# Reading a nanobody interface with an N-acetyltransferase

The target was [ribosomal protein bS18]-alanine N-acetyltransferase, and the binder was a nanobody.

Target sequence: MTGDDVPAVMELERALFPEDAWSENMLREELGARGRSYVVAETGDALVGYAGLRSVPPEGDVQTMAVARPVWGRGIGRALLAELLDRADRDGVTHMFLEVRDDNPRAQDLYARFGFRQIGVRRGYYKGADAIVMRRVATAGPESGEAEERA

Starting nanobody: EVQLVESGGGLVQPGRSLTLSCAASGFTVSTYNMGWYRQAPGKQRELVALIAGDSTRYADSVKGRFTISRDNAKNSIYLQMNSLRPEDTALYYCAKGPNLGIFVGRPGNRYWGQGTQVTVSS

Predicted complex (target, then binder):
Amino acid sequence: MTGDDVPAVMELERALFPEDAWSENMLREELGARGRSYVVAETGDALVGYAGLRSVPPEGDVQTMAVARPVWGRGIGRALLAELLDRADRDGVTHMFLEVRDDNPRAQDLYARFGFRQIGVRRGYYKGADAIVMRRVATAGPESGEAEERA
Amino acid sequence: EVQLVESGGGLVQPGRSLTLSCAASGFTVSTYNMGWYRQAPGKQRELVALIAGDSTRYADSVKGRFTISRDNAKNSIYLQMNSLRPEDTALYYCAKGPNLGIFVGRPGNRYWGQGTQVTVSS
Repeated sequence: MTGDDVPAVMELERALFPEDAWSENMLREELGARGRSYVVAETGDALVGYAGLRSVPPEGDVQTMAVARPVWGRGIGRALLAELLDRADRDGVTHMFLEVRDDNPRAQDLYARFGFRQIGVRRGYYKGADAIVMRRVATAGPESGEAEERA
Repeated sequence: EVQLVESGGGLVQPGRSLTLSCAASGFTVSTYNMGWYRQAPGKQRELVALIAGDSTRYADSVKGRFTISRDNAKNSIYLQMNSLRPEDTALYYCAKGPNLGIFVGRPGNRYWGQGTQVTVSS
């Protein structure tokens, strides 16, 4: 994500978060902050999704992730999450955290498929909803075939 | 002008069935996480069932007995309640959750209906 993407991201942000959208200034501050990694998904020339990582090794957080309605069910959310996790791994993040509403089972299912597990609940954290706290611990497996040879 | 109107509650004997309906206006139910919650006297409101796209979730106490469904043409969700027990007695609420395109938590509002009473007694 670059500054040129911000107007299109803000259109999606306001459409998806009508009561609690980030401001454009807040998003631009996130793009400029240390340990931040923001990505967009595009189909053709249209911006269809975005996601953000905060990396403070050995910990990281999914800051935001959203996908436009026309591309729901096309694996864009999976692709965005995979990219954030790839970047987090390269940064030395071993423990990835996020908070998701208890009334959002679709998001919870996505995170579970990537190895996130519920570690807590913050009751009443959102207006009329709980926050499910989820954590992913990076798998300490063998390195790639190249990495095995180097090791 | 989000509105949720529950109906279909009533007094029934144990072992019987009821179908609850929730008619929505001001938004399209198929684009949101939707749910049924209940509140028994003296207890906190608790989750019963959630529906989001093709995915469903159920509280352990109702699994195998209750089924949540959605009718996009009627902009409505339903709760089929079978094998009702006295402990299912509660005020049942329809709820609107986050848009299906959202994968992180934000403080946004959850909208509730007025509720429909279900009473299971012999």

The site took in the target's helix and loop from E13 to W22, the region from V62 to W72, the stretch from E99 to Y111, and the loop around K127. Numbering is sequential along each chain and follows no antibody scheme. All structures and binding outcomes were computed, not measured.

Each variant was made from, and compared with, the working design, meaning the best one up to that point.

## Variant 1: positions 100 and 102

Let's talk about L to G at position 100 and I to E at position 102, in CDR3. Together they helped predicted binding and were kept. L100 had rested against target W72 and R106, whereas glycine hydrogen-bonded to that arginine through its backbone. E102 lost target L16 but retained contact with F17 and a backbone bond to N104. Neither substitution was tested alone, so the credit could not be divided.

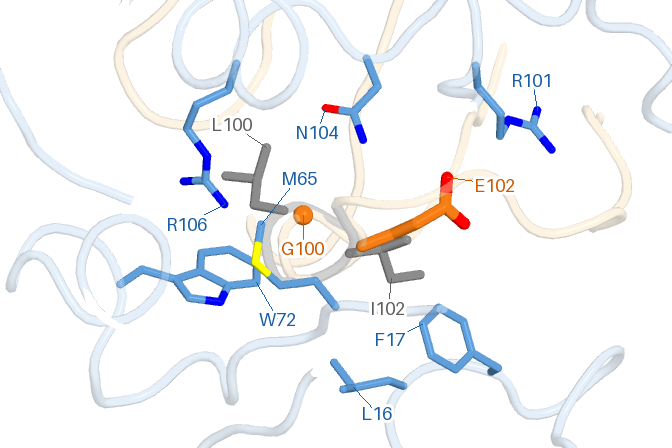
L100G and I102E near target F17, W72, N104 and R106, with old side chains gray, new ones orange and target residues blue. Dashes in these pictures mark polar contacts in a single prediction; the discussion ignores those that don't recur across predictions.

## Variant 2: positions 101 and 102

With G to I at position 101 and E to Q at position 102, the binder was expected to bind far less avidly. G101 had bonded backbone to backbone with target V67, while E102 lay against target F17. The variant could not be placed reliably, so crowding by the branched isoleucine was only a guess.

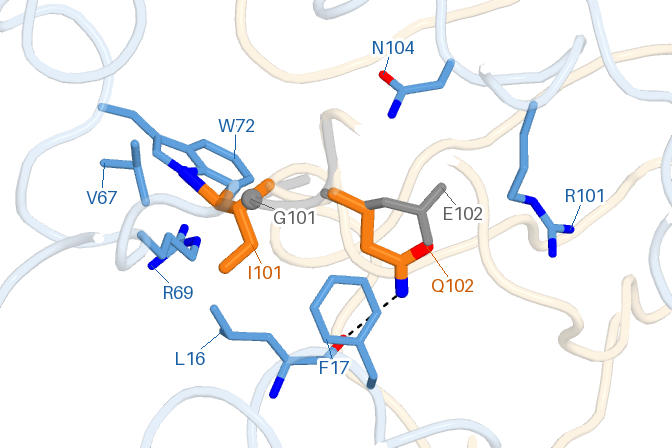
G101I and E102Q with target L16, F17, V67 and N104.

## Variant 3: position 109

The binder was changed from N to F at position 109, in CDR3. What followed was a large predicted impairment. Asparagine had only grazed target E19 and K127. The ring settled against K127, but binder Y111 lost its hold on target E19, and binder G108 its bond to target D20. Accommodating the ring may have disturbed these polar neighbors.

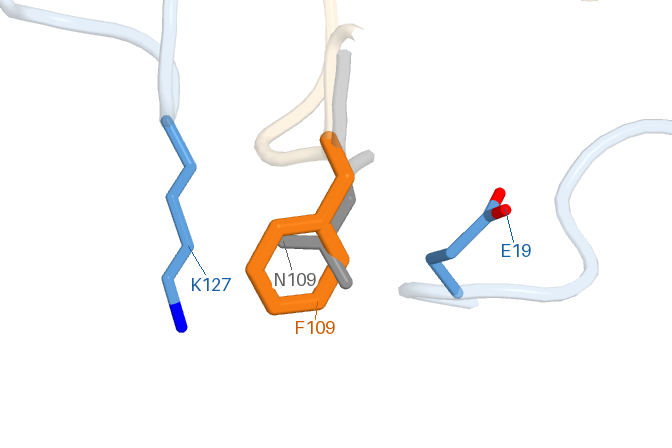
N109F beside target E19 and K127.

## Variant 4: position 108

Honestly, G to S at position 108 looked like an improvement in predicted binding, and it joined the working design. Serine preserved this CDR3 position's backbone hydrogen bonds to target D20 and R101 and added a side-chain bond to R101. The small hydroxyl probably helped by reaching a partner already close by.

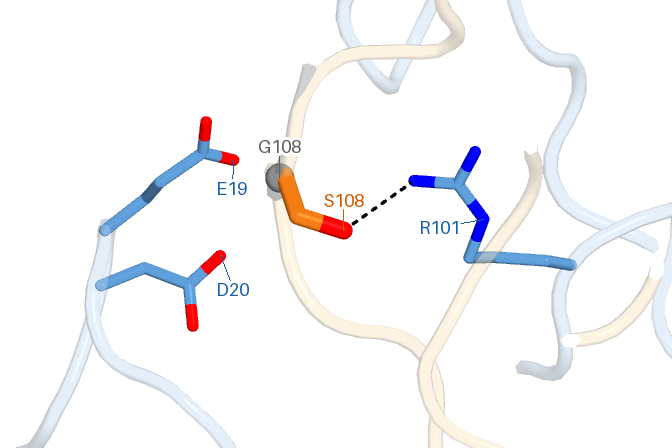
G108S with target E19, D20 and R101.

## Variant 5: positions 33 and 102

Take N to Y at position 33, in CDR1, with E to I at position 102. The pair badly hurt modelled binding. Tyrosine kept a hydrogen bond to target N104 and exchanged one to the target backbone at D103 for one at R106. Isoleucine regained target L16. However, binder A52, R57 and V104 lost contacts, suggesting that the local gains came at a wider cost.

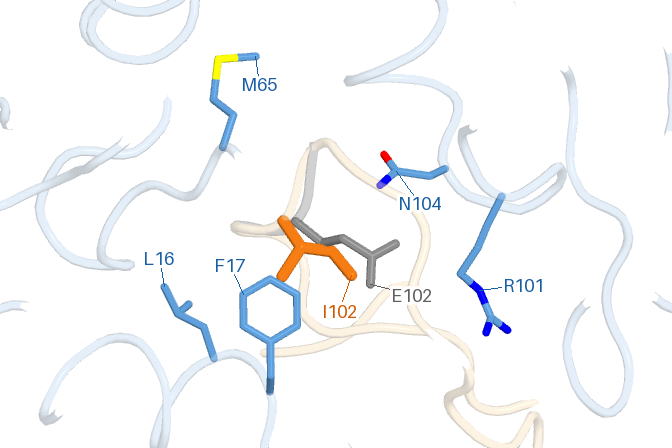
E102I among target L16, F17 and N104.

## Variant 6: positions 55 and 109

With S to I at position 55 and N to K at position 109, the binder was predicted to bind more avidly, and both were carried forward. In CDR2, serine had scarcely reached target R106, while isoleucine packed against it and P105. Lysine only brushed target E19 and K127, giving up the backbone bond and packing that N109 made in the working design. The added nonpolar contact was a plausible explanation, though it was never isolated.

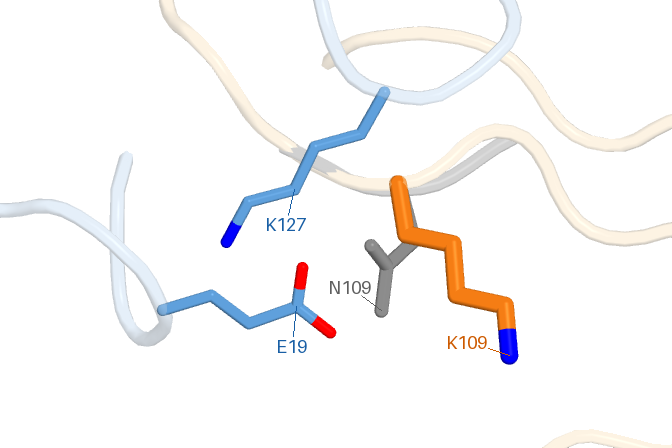
N109K beside target E19 and K127.

## Variant 7: positions 30 and 103

The substitutions were S to Y at position 30 and F to Y at position 103. They had essentially no net effect on computed binding and were not kept. In CDR1, Y30 traded a hydrogen bond to target R69 for packing against R69 and W72. In CDR3, Y103 reproduced phenylalanine's contacts with target M65, V67, G77, A107 and L110, with no new bond from its hydroxyl.

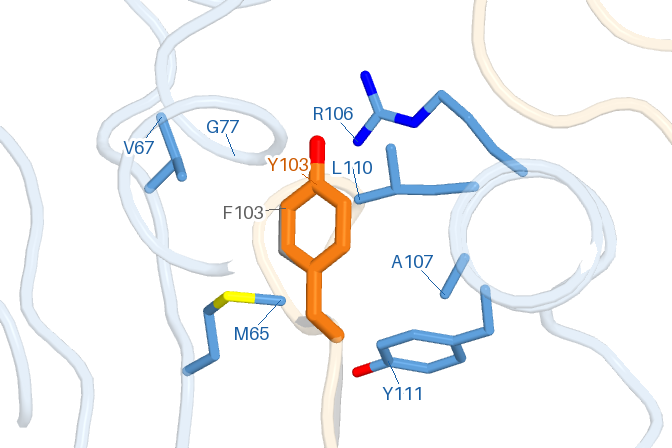
F103Y among target M65, V67, A107, L110 and Y111.

## Variant 8: position 101

Frankly, G to R at position 101 looked like a big step backward in the predictions. Arginine touched target L16, V67, A68, R69 and W72, but glycine's backbone bond to V67 disappeared. It also put positive charge beside target R69, which lost its bond to binder T31. The repulsion and lost bonds probably outweighed the extra packing.

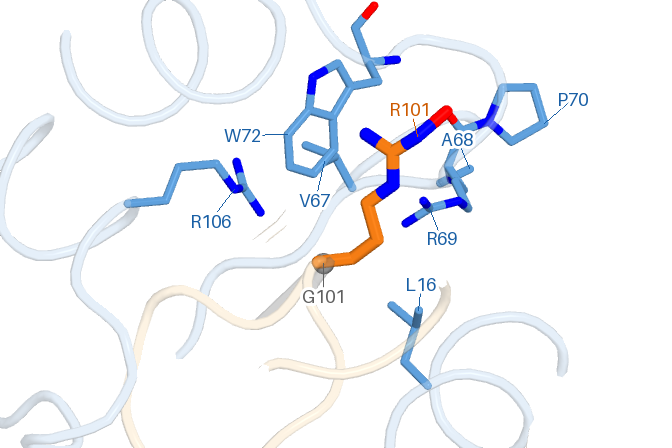
G101R with target L16, V67, R69 and W72.

## Variant 9: positions 105 and 110

Consider G to Y at position 105 and R to Y at position 110, both in CDR3. They sharply weakened predicted binding. Y105 leaned on target E99 without glycine's backbone pairing. Y110 merely touched target D103, where arginine had formed salt bridges with D102 and D103 and bonded to the backbone of target G128. Either loss could have mattered, since a neutral ring is a poor replacement for such polar links.

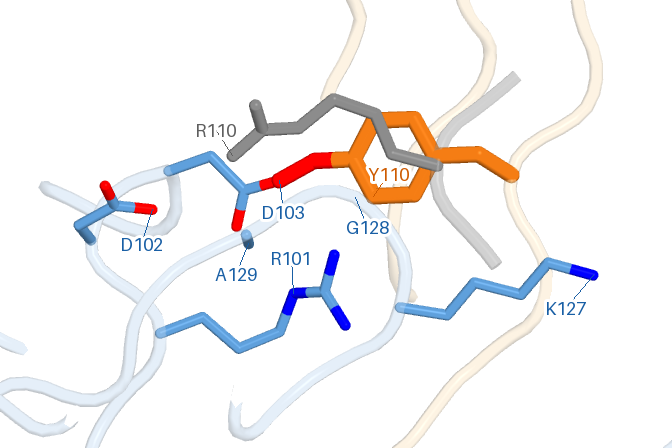
R110Y near target D102, D103, G128 and A129.

## Variant 10: positions 106 and 108

With R to I at position 106 and S to R at position 108, expected binding fell steeply. Binder R106 had made a salt bridge with target E13, packed against F17 and W22, and hydrogen-bonded to T64. No dependable pose emerged for the variant. Still, isoleucine cannot supply that polar chemistry, and arginine at 108 might have repelled serine's former partner, target R101.

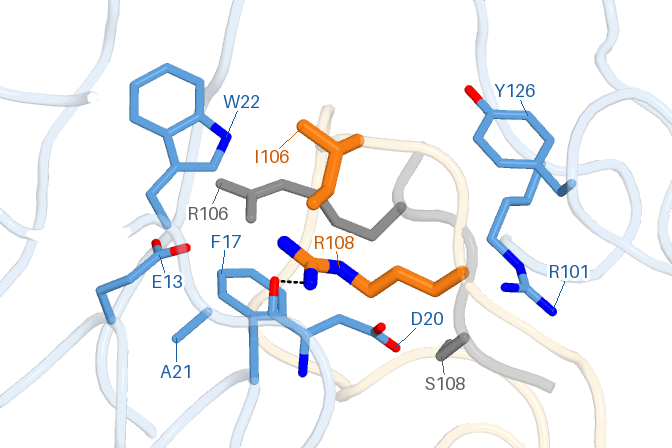
R106I and S108R with target E13, F17, D20, W22 and R101.

## Variant 11: positions 50 and 99

The binder received L to F at position 50 and N to D at position 99. Predicted binding suffered greatly. In CDR2, F50 touched target D103 and P105 as leucine had. In CDR3, D99 stayed against target L16 but lost the hydrogen bond to its backbone, presumably because aspartate lacks asparagine's amide donor. Binder T31 and N33 also lost bonds.

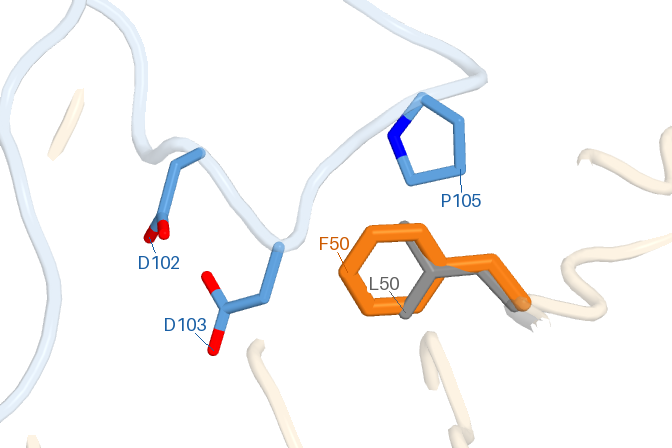
L50F beside target D102, D103 and P105.

## Variant 12: positions 31 and 57

Honestly, T to W at position 31 with R to T at position 57 looked like a wash for modelled binding, so the working design stood. Tryptophan replaced a hydrogen bond to target R69 with packing. T57 still touched target P105 but lacked the salt bridge to D109. The contacts did not explain why these losses cost so little.

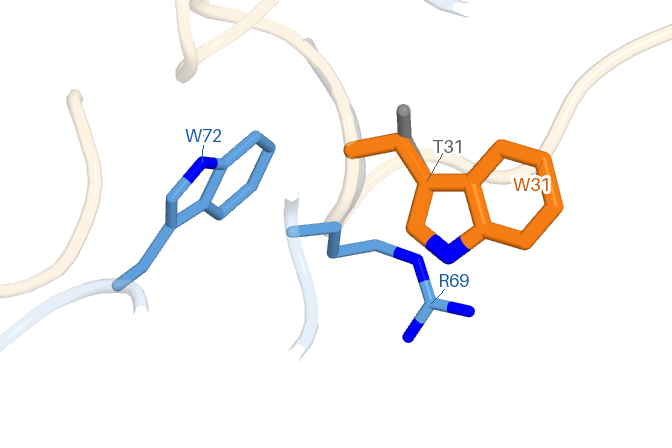
T31W beside target R69 and W72.

## Variant 13: positions 99 and 104

Let's look at N to P at position 99 and V to A at position 104. They hurt predicted binding severely. Proline touched target L16 and F17 but could not donate asparagine's hydrogen bond. Valine had spanned target V62, Q63 and T64, of which alanine reached only T64. A new backbone bond from A104 to target M65 apparently failed to compensate.

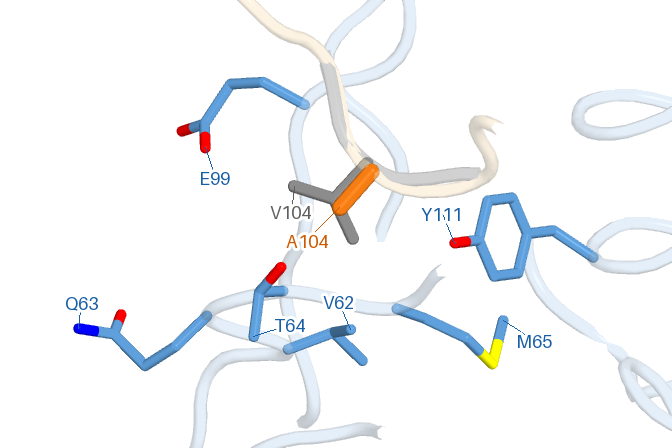
V104A along target V62, Q63, T64 and M65.

## Variant 14: positions 50 and 102

With L to W at position 50 and E to V at position 102, the binder was expected to bind less avidly. Tryptophan, despite its size, lost target P105, while valine added target L16. Binder N99 lost its bond to the L16 backbone, and binder V104 lost target V62 and Q63, hinting at a less favorable seating of CDR3.

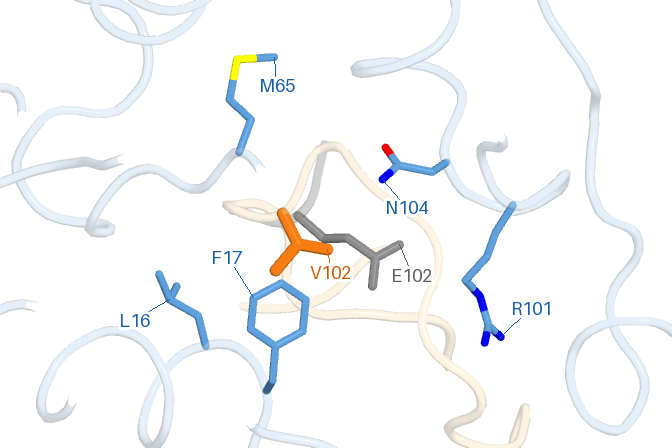
E102V among target L16, F17 and N104.

## Variant 15: positions 99 and 106

The binder was changed from N to M at position 99 and from R to Y at position 106. A large predicted impairment followed. There was no trustworthy pose to inspect. On chemistry alone, methionine could not replace the amide's bond to target L16, nor tyrosine the salt bridge to target E13.

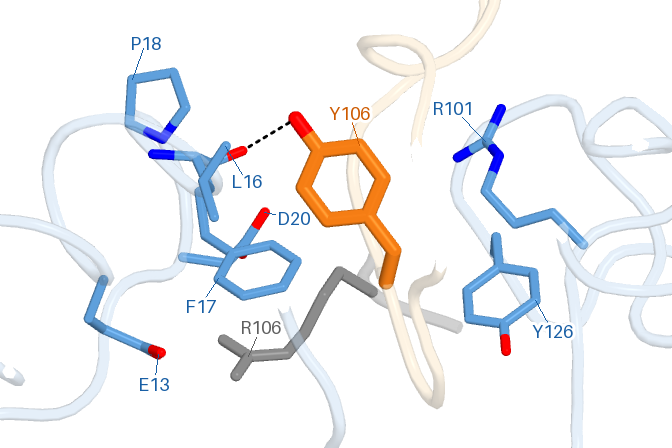
R106Y with target E13, F17, D20 and R101.

## Variant 16: position 103

On balance, F to L at position 103 looked like a draw in predicted binding and was not adopted. Leucine retained the backbone bonds to target M65 and Y111 and packing against M65 and A107, but fell short of V67, G77 and L110. Binder V104 gained packing and a backbone bond with target M65, possibly offsetting the smaller side chain.

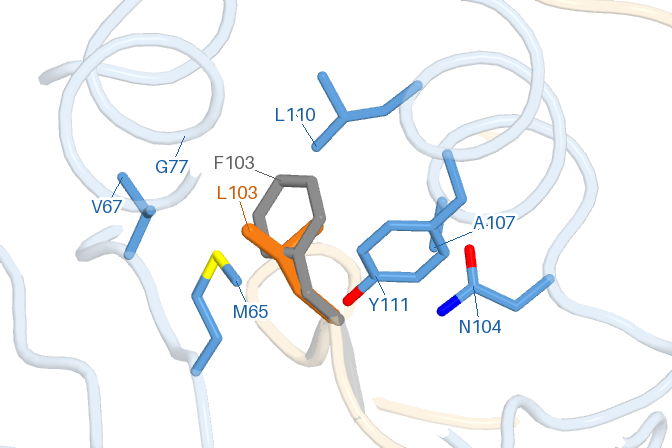
F103L among target M65, V67, A107, L110 and Y111.

## Variant 17: positions 55 and 100

Let's talk about I to Y at position 55 and G to F at position 100. They hurt computed binding. Tyrosine left target P105 and hydrogen-bonded to D109, while phenylalanine added target W72 and kept the backbone bond to target R106. Binder S30, N33 and L50 lost contacts, so the larger rings may have shifted the surrounding loops.

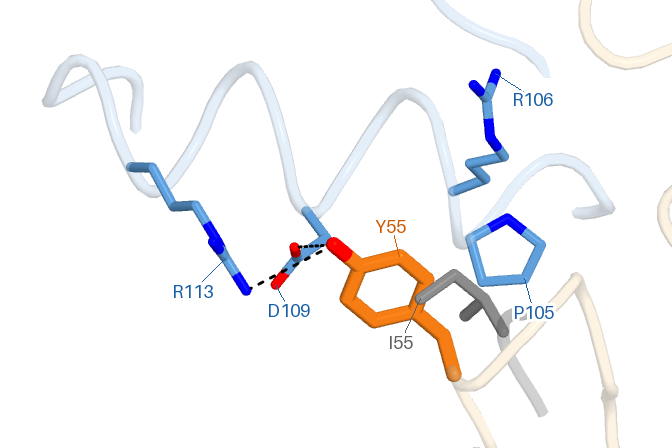
I55Y near target P105, R106, D109 and R113.

## What this target wants from a binder

The best design was variant 6, whose predicted binding was far better than the start's. It carried L to G at position 100, I to E at 102, G to S at 108, S to I at 55 and N to K at 109.

Final nanobody: EVQLVESGGGLVQPGRSLTLSCAASGFTVSTYNMGWYRQAPGKQRELVALIAGDITRYADSVKGRFTISRDNAKNSIYLQMNSLRPEDTALYYCAKGPNGGEFVGRPSKRYWGQGTQVTVSS

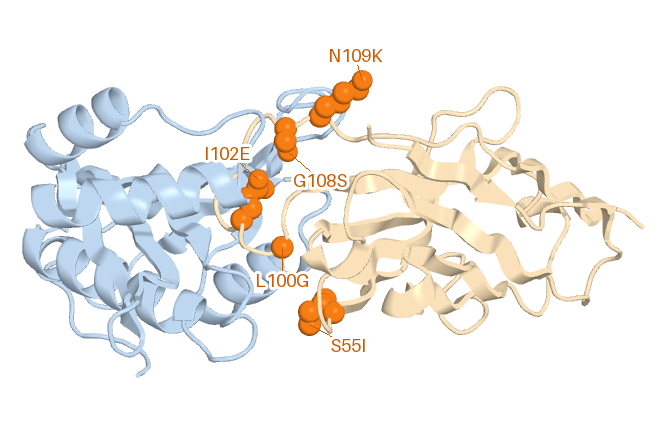
The whole final complex, with the target pale blue, the binder pale orange and side chains that differ from the start as orange spheres.

The predictions favored an interface carried by CDR3, with binder G101, F103 and G105 pairing with the target backbone at V67, M65 and E99. Single substitutions gave the clearest evidence: glycine over arginine at 101, a small hydroxyl at 108, either phenylalanine or leucine at 103, and no phenylalanine at 109.

Paired substitutions suggested the rest. On the binder, the predictions favored arginines at 106 and 110 facing acidic target residues, an amide donor at 99, glycine at 100 with glutamate at 102, and aliphatic side chains at 50, 55 and 104. Positions 30, 31 and 57 seemed more forgiving. What the predictions argued against was bulk at the CDR3 glycines, loss of the CDR3 salt bridges, and extra packing bought at the expense of that loop's hydrogen bonds.